# Side-chain swaps in a nanobody against a Methylobacterium PilZ domain-containing protein

The target was a PilZ domain-containing protein from Methylobacterium.

Target sequence: MNERRIDERRRKDEAGLIAIDEHTTLPCIIYDISASGVRLILPETALVPDTFILHSACIEGIEVCRVVWRSDETIGATFSRTAA

Starting nanobody, numbered sequentially along the chain: QVQLVESGGGLVQTGGSLRLSCAASGRTLLLYSMGWFRQAPGKEREFVSSIGPIDDETFYANSVKGRFTISRDNAKNTVYLQMNSLKAEDTAVYYCAAHYSLNSNFENLPGKAYWGQGTQVTVSS

Co-folded model of the target and the binder:
């Protein structure tokens, strides 16, 4: 008997919001997401600071994210979570 | 890079209607605030209408509320401005603009704004 598990990354294509500061929010597309991180698509990745807040309908609440890498239109980031 | 091309301008009588289109190439408009501005001869360019990314929240200058409707078709990568009940004071060159941010009022925005070449709208009395 074989069970298939969904891999650590799932394609989402969902809208997301990146909070730059208390007054500035940039839209993005969440390309995929896993337990540990996210890949985002946006036109101007240089505008996003190394640590940012991500908000989306597919993420309950908010996520504090840390940029791992960026290209012209893509950011790979990890979630900064505190263990309880 | 984003390139914007406006079309649909022309000559129309007072009370008439026109629909402007703004086709984008180079990048999808989904994440952009899109706007229409206009400039009459000898005047400064002024805001007409805008539509935000994602949830398509719309804004209008007081002079056009109730007469103009902005919309977008992301599948066609195109933004529209439906202009009804046109008045002589609507005569201007209309420009399409795009800006990457959630803020669709185009004020104090980070990053680069893109502009089209403009399309002439002339409303005769």
């Amino acid at each position: 008997m074989n069970e298939r598990r969904i891999d650590e990354r799932r394609r989402k294509d969902e809208a997301g919001l990146i909070a730059i500061d208390e007054h500035t929010t940039l839209p993005c597309i969440i390309y995929d997401i896993s337990a540990s991180g996210v890949r985002l698509i946006l036109p101007e990745t240089a505008l996003v600071p190394d640590t940012f807040i991500l908000h989306s309908a597919c993420i309950e609440g908010i996520e504090v994210c840390r940029v791992v890498w960026r290209s012209d239109e893509t950011i790979g980031a990890t979630f900064s979570r505190t263990a309880a | 890079q984003v390139q914007l091309v406006e079309s649909g301008g022309g000559l129309v009588q007072t009370g008439g209607s026109l629909r402007l289109s703004c086709a984008a190439s180079g990048r999808t408009l989904l994440l952009y605030s899109m706007g229409w501005f206009r400039q009459a001869p000898g005047k400064e360019r002024e805001f007409v209408s805008s539509i935000g990314p994602i949830d398509d929240e719309t804004f209008y200058a007081n002079s056009v509320k109730g007469r103009f409707t902005i919309s977008r078709d992301n599948a066609k990568n195109t933004v529209y401005l439906q202009m009804n009940s046109l008045k002589a004071e609507d005569t201007a060159v209309y420009y399409c603009a795009a800006h990457y941010s959630l803020n669709s009022n185009f004020e104090n925005l980070p990053g680069k704004a893109y502009w089209g070449q403009g399309t002439q709208v002339t409303v005769s009395s």

All structures and effects on binding described here were computed, not measured.

## Trial 1: Leu109 to His

The swap of Leu109 to His was predicted to be roughly affinity-neutral. Neither side chain at this CDR3 position kept a steady contact with the target, so there was probably little to gain or lose. The starting design remained the incumbent.

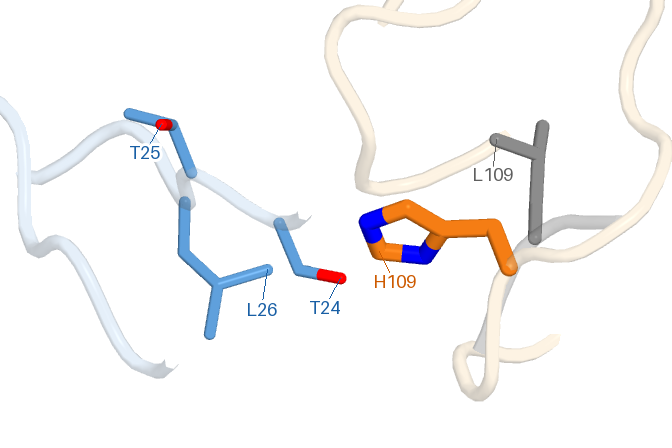
Leu109 to His near target Thr24, Thr25 and Leu26, with the old side chain gray, the new one orange and target residues blue. In every panel, a dashed line is a polar contact in that particular model; the text goes by what most predictions agree on, which may be fewer bonds.

## Trial 2: Leu31 to Tyr

What Leu31 to Tyr did to predicted binding was weaken it greatly. In CDR1, leucine had rested against a largely nonpolar patch formed by target Pro27, Cys28, Ile29, Leu42 and Pro43. The variant could not be placed reliably and was dropped. Burying a hydroxyl in such surroundings may have been costly.

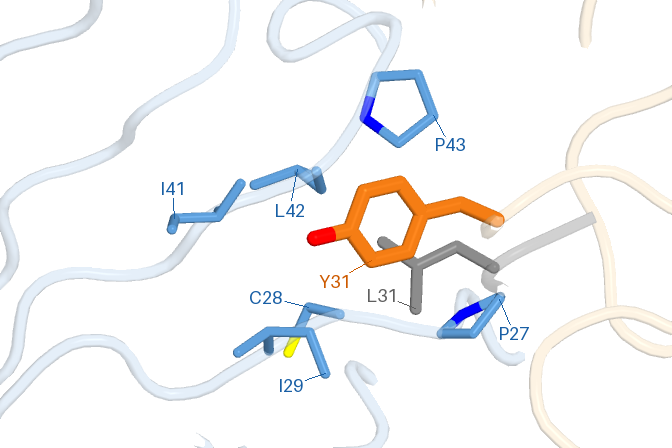
Leu31 to Tyr beside target Pro27, Cys28, Ile29, Ile41, Leu42 and Pro43.

## Trial 3: Leu31 to Ile

With Leu31 changed to Ile, the nanobody was expected to bind worse. No dependable binding mode emerged, and leucine stayed. Isoleucine is equally large and nonpolar but branches closer to the backbone, which suggested that shape mattered at this patch.

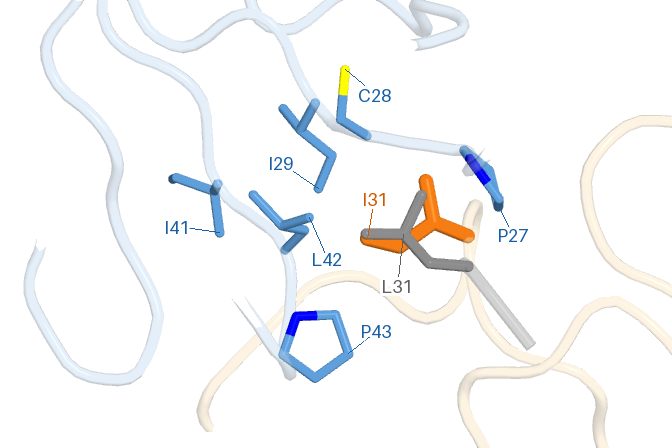
Leu31 to Ile beside target Pro27 to Ile29 and Ile41 to Pro43.

## Trial 4: Leu31 to Phe and Tyr32 to Phe

Leu31 to Phe with Tyr32 to Phe was classed as affinity-reducing in the prediction and was not kept. One swap enlarged the residue on the nonpolar patch, while the other removed the hydroxyl from a CDR1 ring lying against target Pro43. The new pose was uncertain, and neither swap could be singled out.

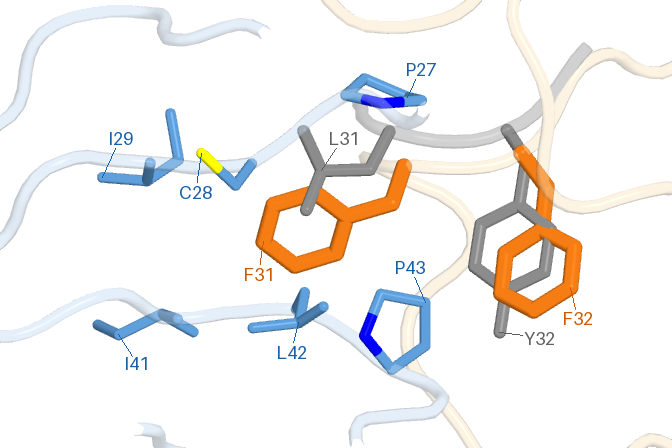
Leu31 to Phe and Tyr32 to Phe, with target Pro27 to Ile29 and Ile41 to Pro43.

## Trial 5: Tyr32 to Lys and Ser101 to Leu

The computed effect of Tyr32 to Lys with Ser101 to Leu was to weaken binding sharply. Lysine replaced the ring on target Pro43 with a flexible, charged chain. Leucine added bulk in CDR3, where serine had only grazed target Thr25, Leu26 and Pro27. Either could have unsettled the pose, and both were discarded.

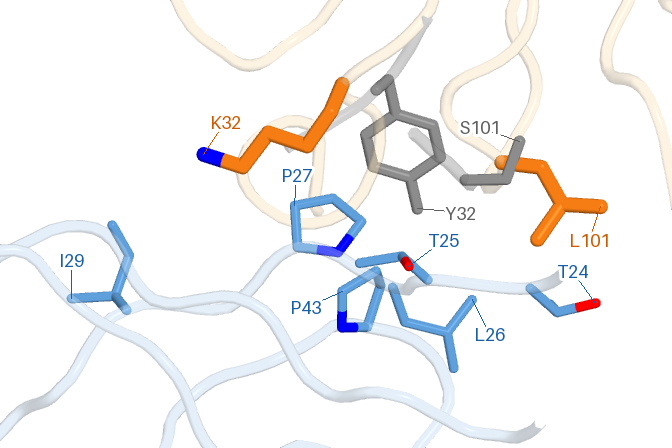
Tyr32 to Lys and Ser101 to Leu, laid onto the earlier design's pose, with target Thr24 to Pro27, Ile29 and Pro43.

## Trial 6: Arg27 to His and Leu31 to Pro

When Arg27 to His and Leu31 to Pro were made, the nanobody was predicted to bind far worse. Arg27, in CDR1, had touched target Pro43 and formed a salt bridge with Glu73, a role poorly suited to the shorter, mostly neutral histidine. Proline shortened residue 31 and constrained its backbone. No credible complex resulted, and the incumbent stood.

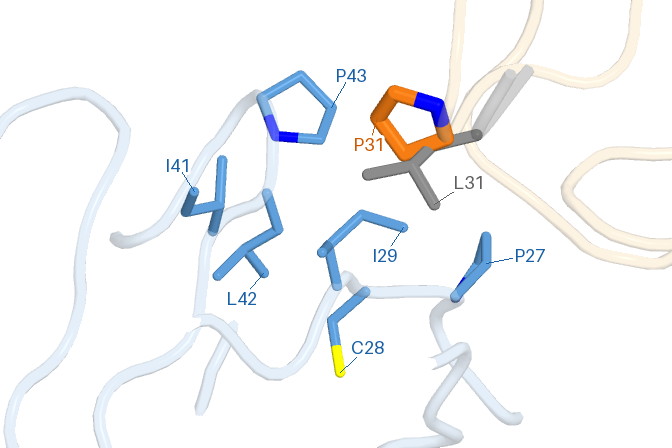
Leu31 to Pro beside target Pro27 to Ile29 and Ile41 to Pro43.

## Trial 7: Tyr32 to Phe and Lys112 to Asp

Tyr32 to Phe with Lys112 to Asp was predicted to lower affinity and was rejected. The backbone of CDR3 Lys112 had hydrogen-bonded to target Glu44, so aspartate may have brought like charges together, although the pose was too doubtful to tell. Both trials containing Phe32 had now lost ground, but neither had tested it alone.

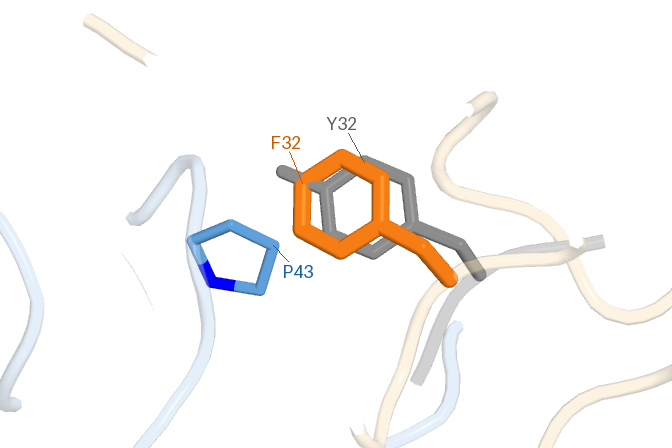
Tyr32 to Phe beside target Pro43.

## Trial 8: Arg27 to Asn

What Arg27 to Asn did to modelled binding was leave it about as it was. Asparagine only brushed target Pro43 and Glu73, the salt bridge disappeared, and so did the bond from binder Lys112 to target Glu44. Both links therefore seemed dispensable. With no gain, the incumbent kept arginine.

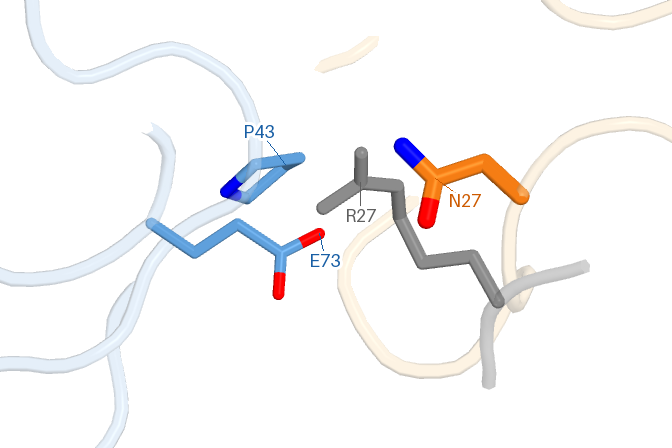
Arg27 to Asn beside target Pro43 and Glu73.

## Trial 9: Leu30 to Gln and Tyr100 to Phe

With Leu30 to Gln and Tyr100 to Phe, the nanobody was expected to bind much worse. CDR1 Leu30 had leaned on target Ile29. CDR3 Tyr100 had lain among target Leu26, Pro27, Leu42, Pro43, Glu44 and Leu47, hydrogen-bonding to the backbone of Pro27. The pair made one nonpolar contact polar and removed the likely hydrogen-bond donor from the other. It gave no trustworthy pose and was dropped.

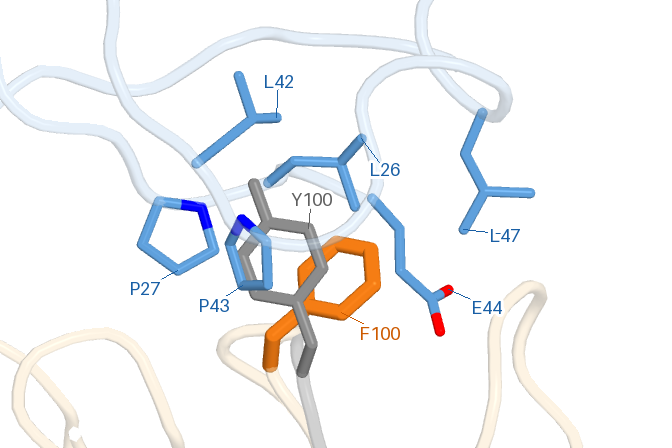
Tyr100 to Phe among target Leu26, Pro27, Leu42, Pro43, Glu44 and Leu47.

## Trial 10: Tyr32 to Arg and Tyr100 to Ile

Tyr32 to Arg with Tyr100 to Ile was computed to be strongly affinity-reducing. Both rings that had met target Pro43 were gone, and isoleucine could not supply tyrosine's hydrogen bond to Pro27. The binding mode was unresolved, leaving each swap's share unknown, and the incumbent stood.

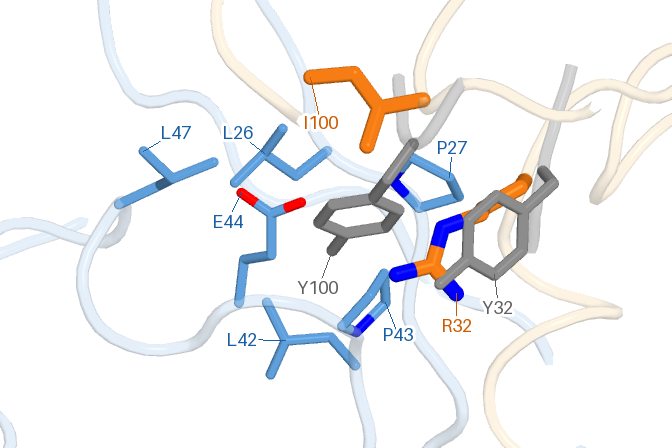
Tyr100 to Ile and Tyr32 to Arg, with target Leu26, Pro27, Leu42 to Glu44 and Leu47.

## Trial 11: Pro110 to Leu

The predicted effect of Pro110 to Leu was to strengthen binding. This CDR3 proline had scarcely reached target Thr24 and the helical Leu47, whereas leucine settled against both. The added nonpolar contact apparently outweighed the loss of the bond from binder Lys112 to target Glu44. The variant became the incumbent.

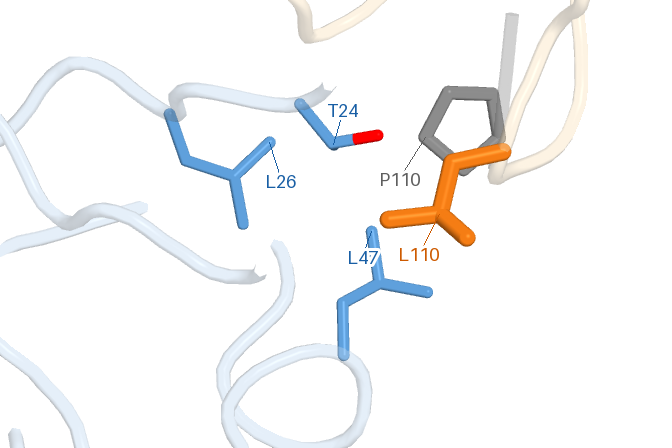
Pro110 to Leu beside target Thr24, Leu26 and Leu47.

## Trial 12: Leu31 to Val and Gly111 to Arg

Once Leu31 to Val and Gly111 to Arg were made, the nanobody was predicted to bind far worse than the new incumbent. Valine offered the nonpolar patch less reach, while arginine might have crowded a CDR3 position where glycine had skimmed target Glu44 and Leu47. No firm pose separated these possibilities, and neither swap was kept.

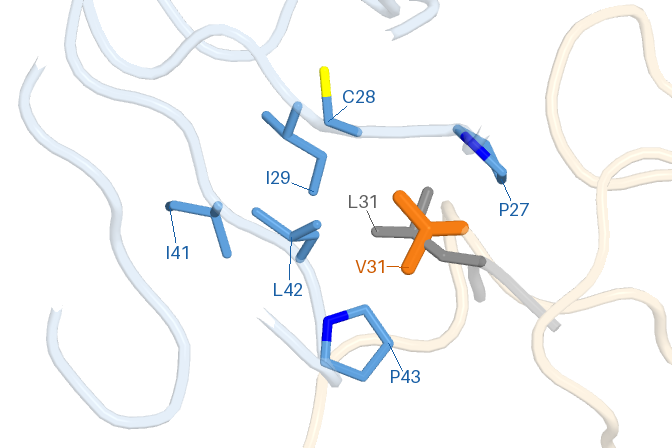
Leu31 to Val beside target Pro27 to Ile29 and Ile41 to Pro43.

## Trial 13: Tyr32 to Val and Tyr100 to Ile

Tyr32 to Val with Tyr100 to Ile was classed as a large loss of predicted affinity and was rejected. The variant had no reliable placement. Although both replacements were nonpolar, short branched chains probably could not reproduce the broad ring contacts around target Pro43 or the bond to Pro27.

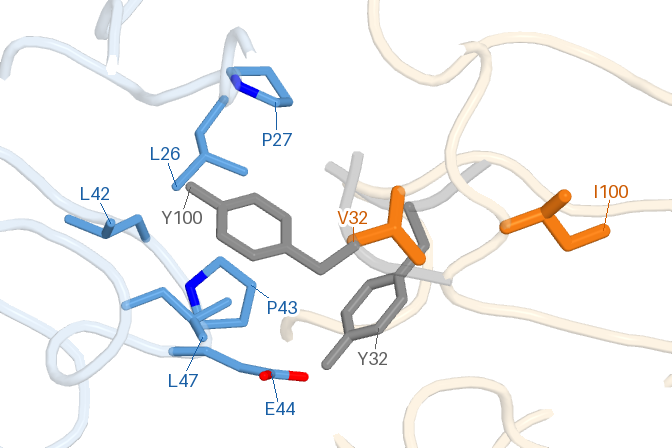
Tyr100 to Ile and Tyr32 to Val, laid onto the earlier design's pose, with target Leu26, Pro27, Leu42 to Glu44 and Leu47.

## Trial 14: Tyr100 to Asn

What Tyr100 to Asn did to computed binding was weaken it severely. Changing this residue alone was enough to leave the pose in doubt, so tyrosine stayed. Asparagine can donate a hydrogen bond, but presumably lacked the length to reach target Pro27 and the surface to cover the neighbouring leucines.

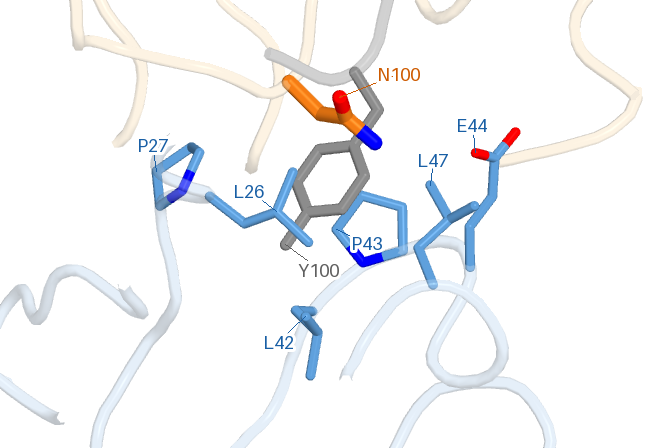
Tyr100 to Asn among target Leu26, Pro27, Leu42 to Glu44 and Leu47.

## Trial 15: Leu31 to Ile and Gly111 to Ser

With Leu31 to Ile and Gly111 to Ser, the nanobody was expected to bind much worse. Isoleucine had already been unfavorable alone, and serine may have restricted the loop near target Glu44 and Leu47. With no settled pose and a different incumbent, the cost of serine remained unclear. Both were discarded.

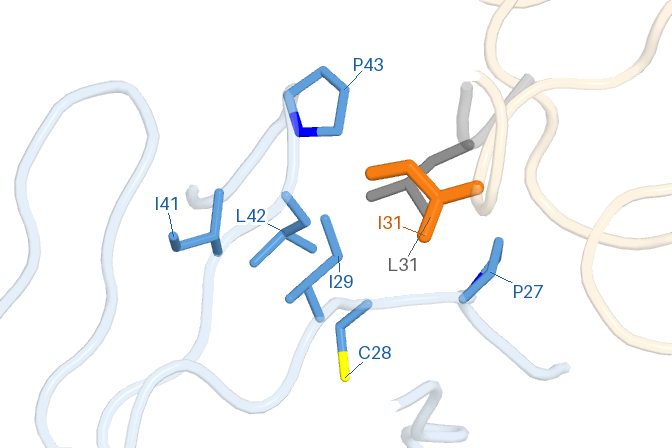
Leu31 to Ile beside target Pro27 to Ile29 and Ile41 to Pro43.

## Trial 16: Leu31 to Phe and Leu109 to His

Leu31 to Phe with Leu109 to His was predicted to be affinity-enhancing, and both passed into the incumbent. Phenylalanine retained target Cys28, Ile29, Leu42 and Pro43, gave up Pro27 and reached Ile41, while His109 made no steady contact. Binder Tyr32 gained a hydrogen bond to target Glu44, and binder Leu110 met target Ile20.

Fuller coverage of the patch by a ring without a hydroxyl was a plausible cause, though Phe31 was never tested alone. Its poorer showing in trial 4 might have reflected the absence of the Tyr32 hydroxyl or of Leu110.

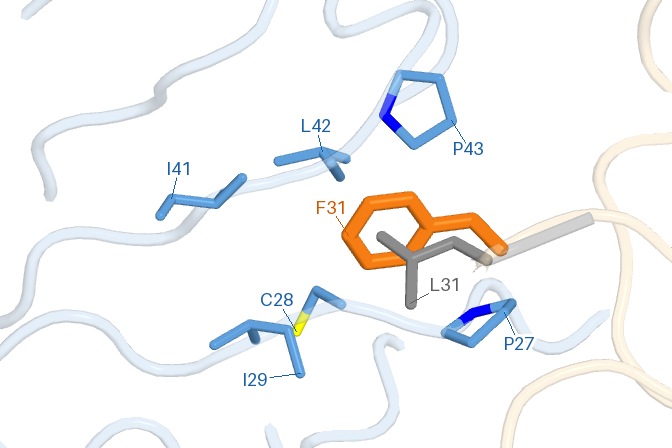
Leu31 to Phe beside target Pro27 to Ile29 and Ile41 to Pro43.

## Trial 17: Ser101 to Asn

The modelled effect of Ser101 to Asn was to weaken binding greatly. Serine had lightly touched the target strand from Thr24 to Pro27. The variant could not be positioned with confidence and was set aside. The contacts did not explain the loss, although the larger amide may have lacked room in the loop as it stood.

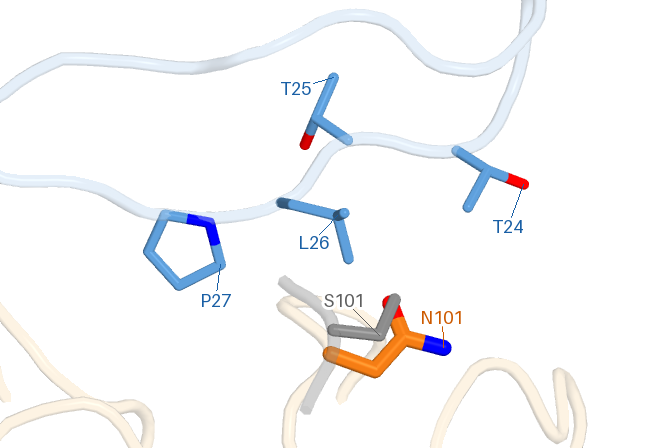
Ser101 to Asn beside target Thr24 to Pro27.

## Trial 18: Ser101 to Asn and Leu102 to Val

When Ser101 to Asn and Leu102 to Val were made together, the nanobody was predicted to bind far better, and this variant became the incumbent. Asn101 hydrogen-bonded to the backbone of target His23 and Thr25 and rested against Thr24. Val102 preserved leucine's main-chain hydrogen bond and contact with Thr25, but exchanged target Leu17 for Pro27. Binder His109 now met target His23.

Since asparagine alone had been harmful, the smaller, strand-favoring valine may have let CDR3 align so that the amide found its partners. Valine was not tried alone, so the gain belonged to the pair.

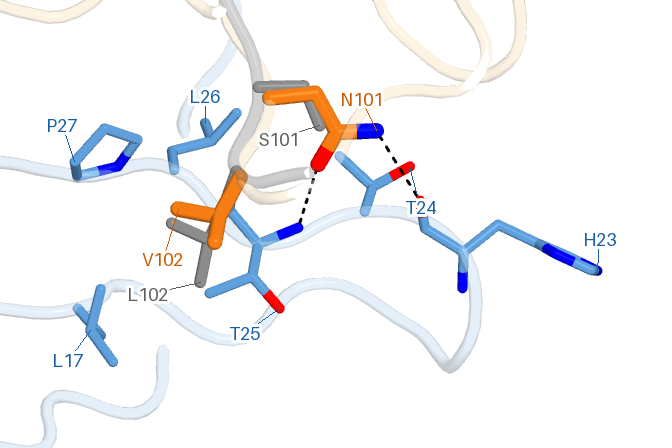
Leu102 to Val and Ser101 to Asn, with target Leu17 and His23 to Pro27.

## The resulting design

The best design overall carried Leu31 to Phe, Ser101 to Asn, Leu102 to Val, Leu109 to His and Pro110 to Leu. It was predicted to bind far better than the starting nanobody, with a confidently modelled interface.

Final sequence: QVQLVESGGGLVQTGGSLRLSCAASGRTLLFYSMGWFRQAPGKEREFVSSIGPIDDETFYANSVKGRFTISRDNAKNTVYLQMNSLKAEDTAVYYCAAHYNVNSNFENHLGKAYWGQGTQVTVSS

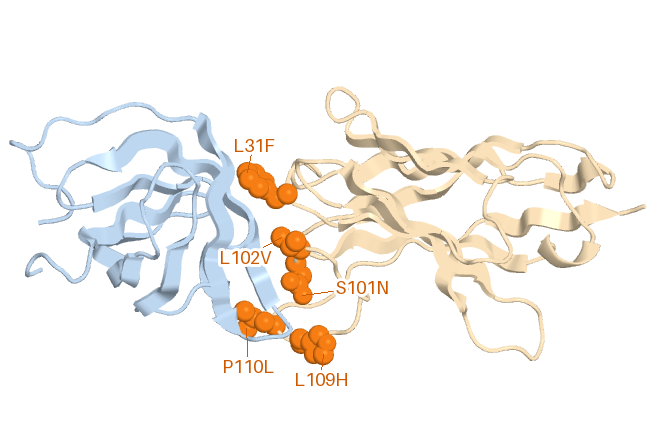
The whole final complex, with the target pale blue, the binder pale orange and side chains that differ from the start as orange spheres.

## What the target wants from a binder

The predictions favored an aromatic cluster around target Pro27, Leu42 and Pro43. Binder position 100 called for tyrosine, combining a broad ring with a hydrogen bond to the Pro27 backbone. Position 31 suited leucine or, in the later designs, phenylalanine extending to target Ile41. Tyrosine was best retained at 32, against target Pro43 and Glu44, although it was never replaced alone.

Along the target's His23 to Pro27 stretch, the predictions favored backbone hydrogen bonds from Asn101 and Val102, introduced together. Position 110 benefited from a nonpolar side chain long enough to reach target Ile20, Thr24 and Leu47. Positions 27 and 109 appeared more tolerant.

The predictions argued against tyrosine or isoleucine at binder position 31, replacing Tyr100, and placing Asn101 beside Leu102. Valine or proline at 31, leucine at 101, glutamine at 30, aspartate at 112 and replacements of Gly111 also warranted caution, though each was seen only alongside another swap.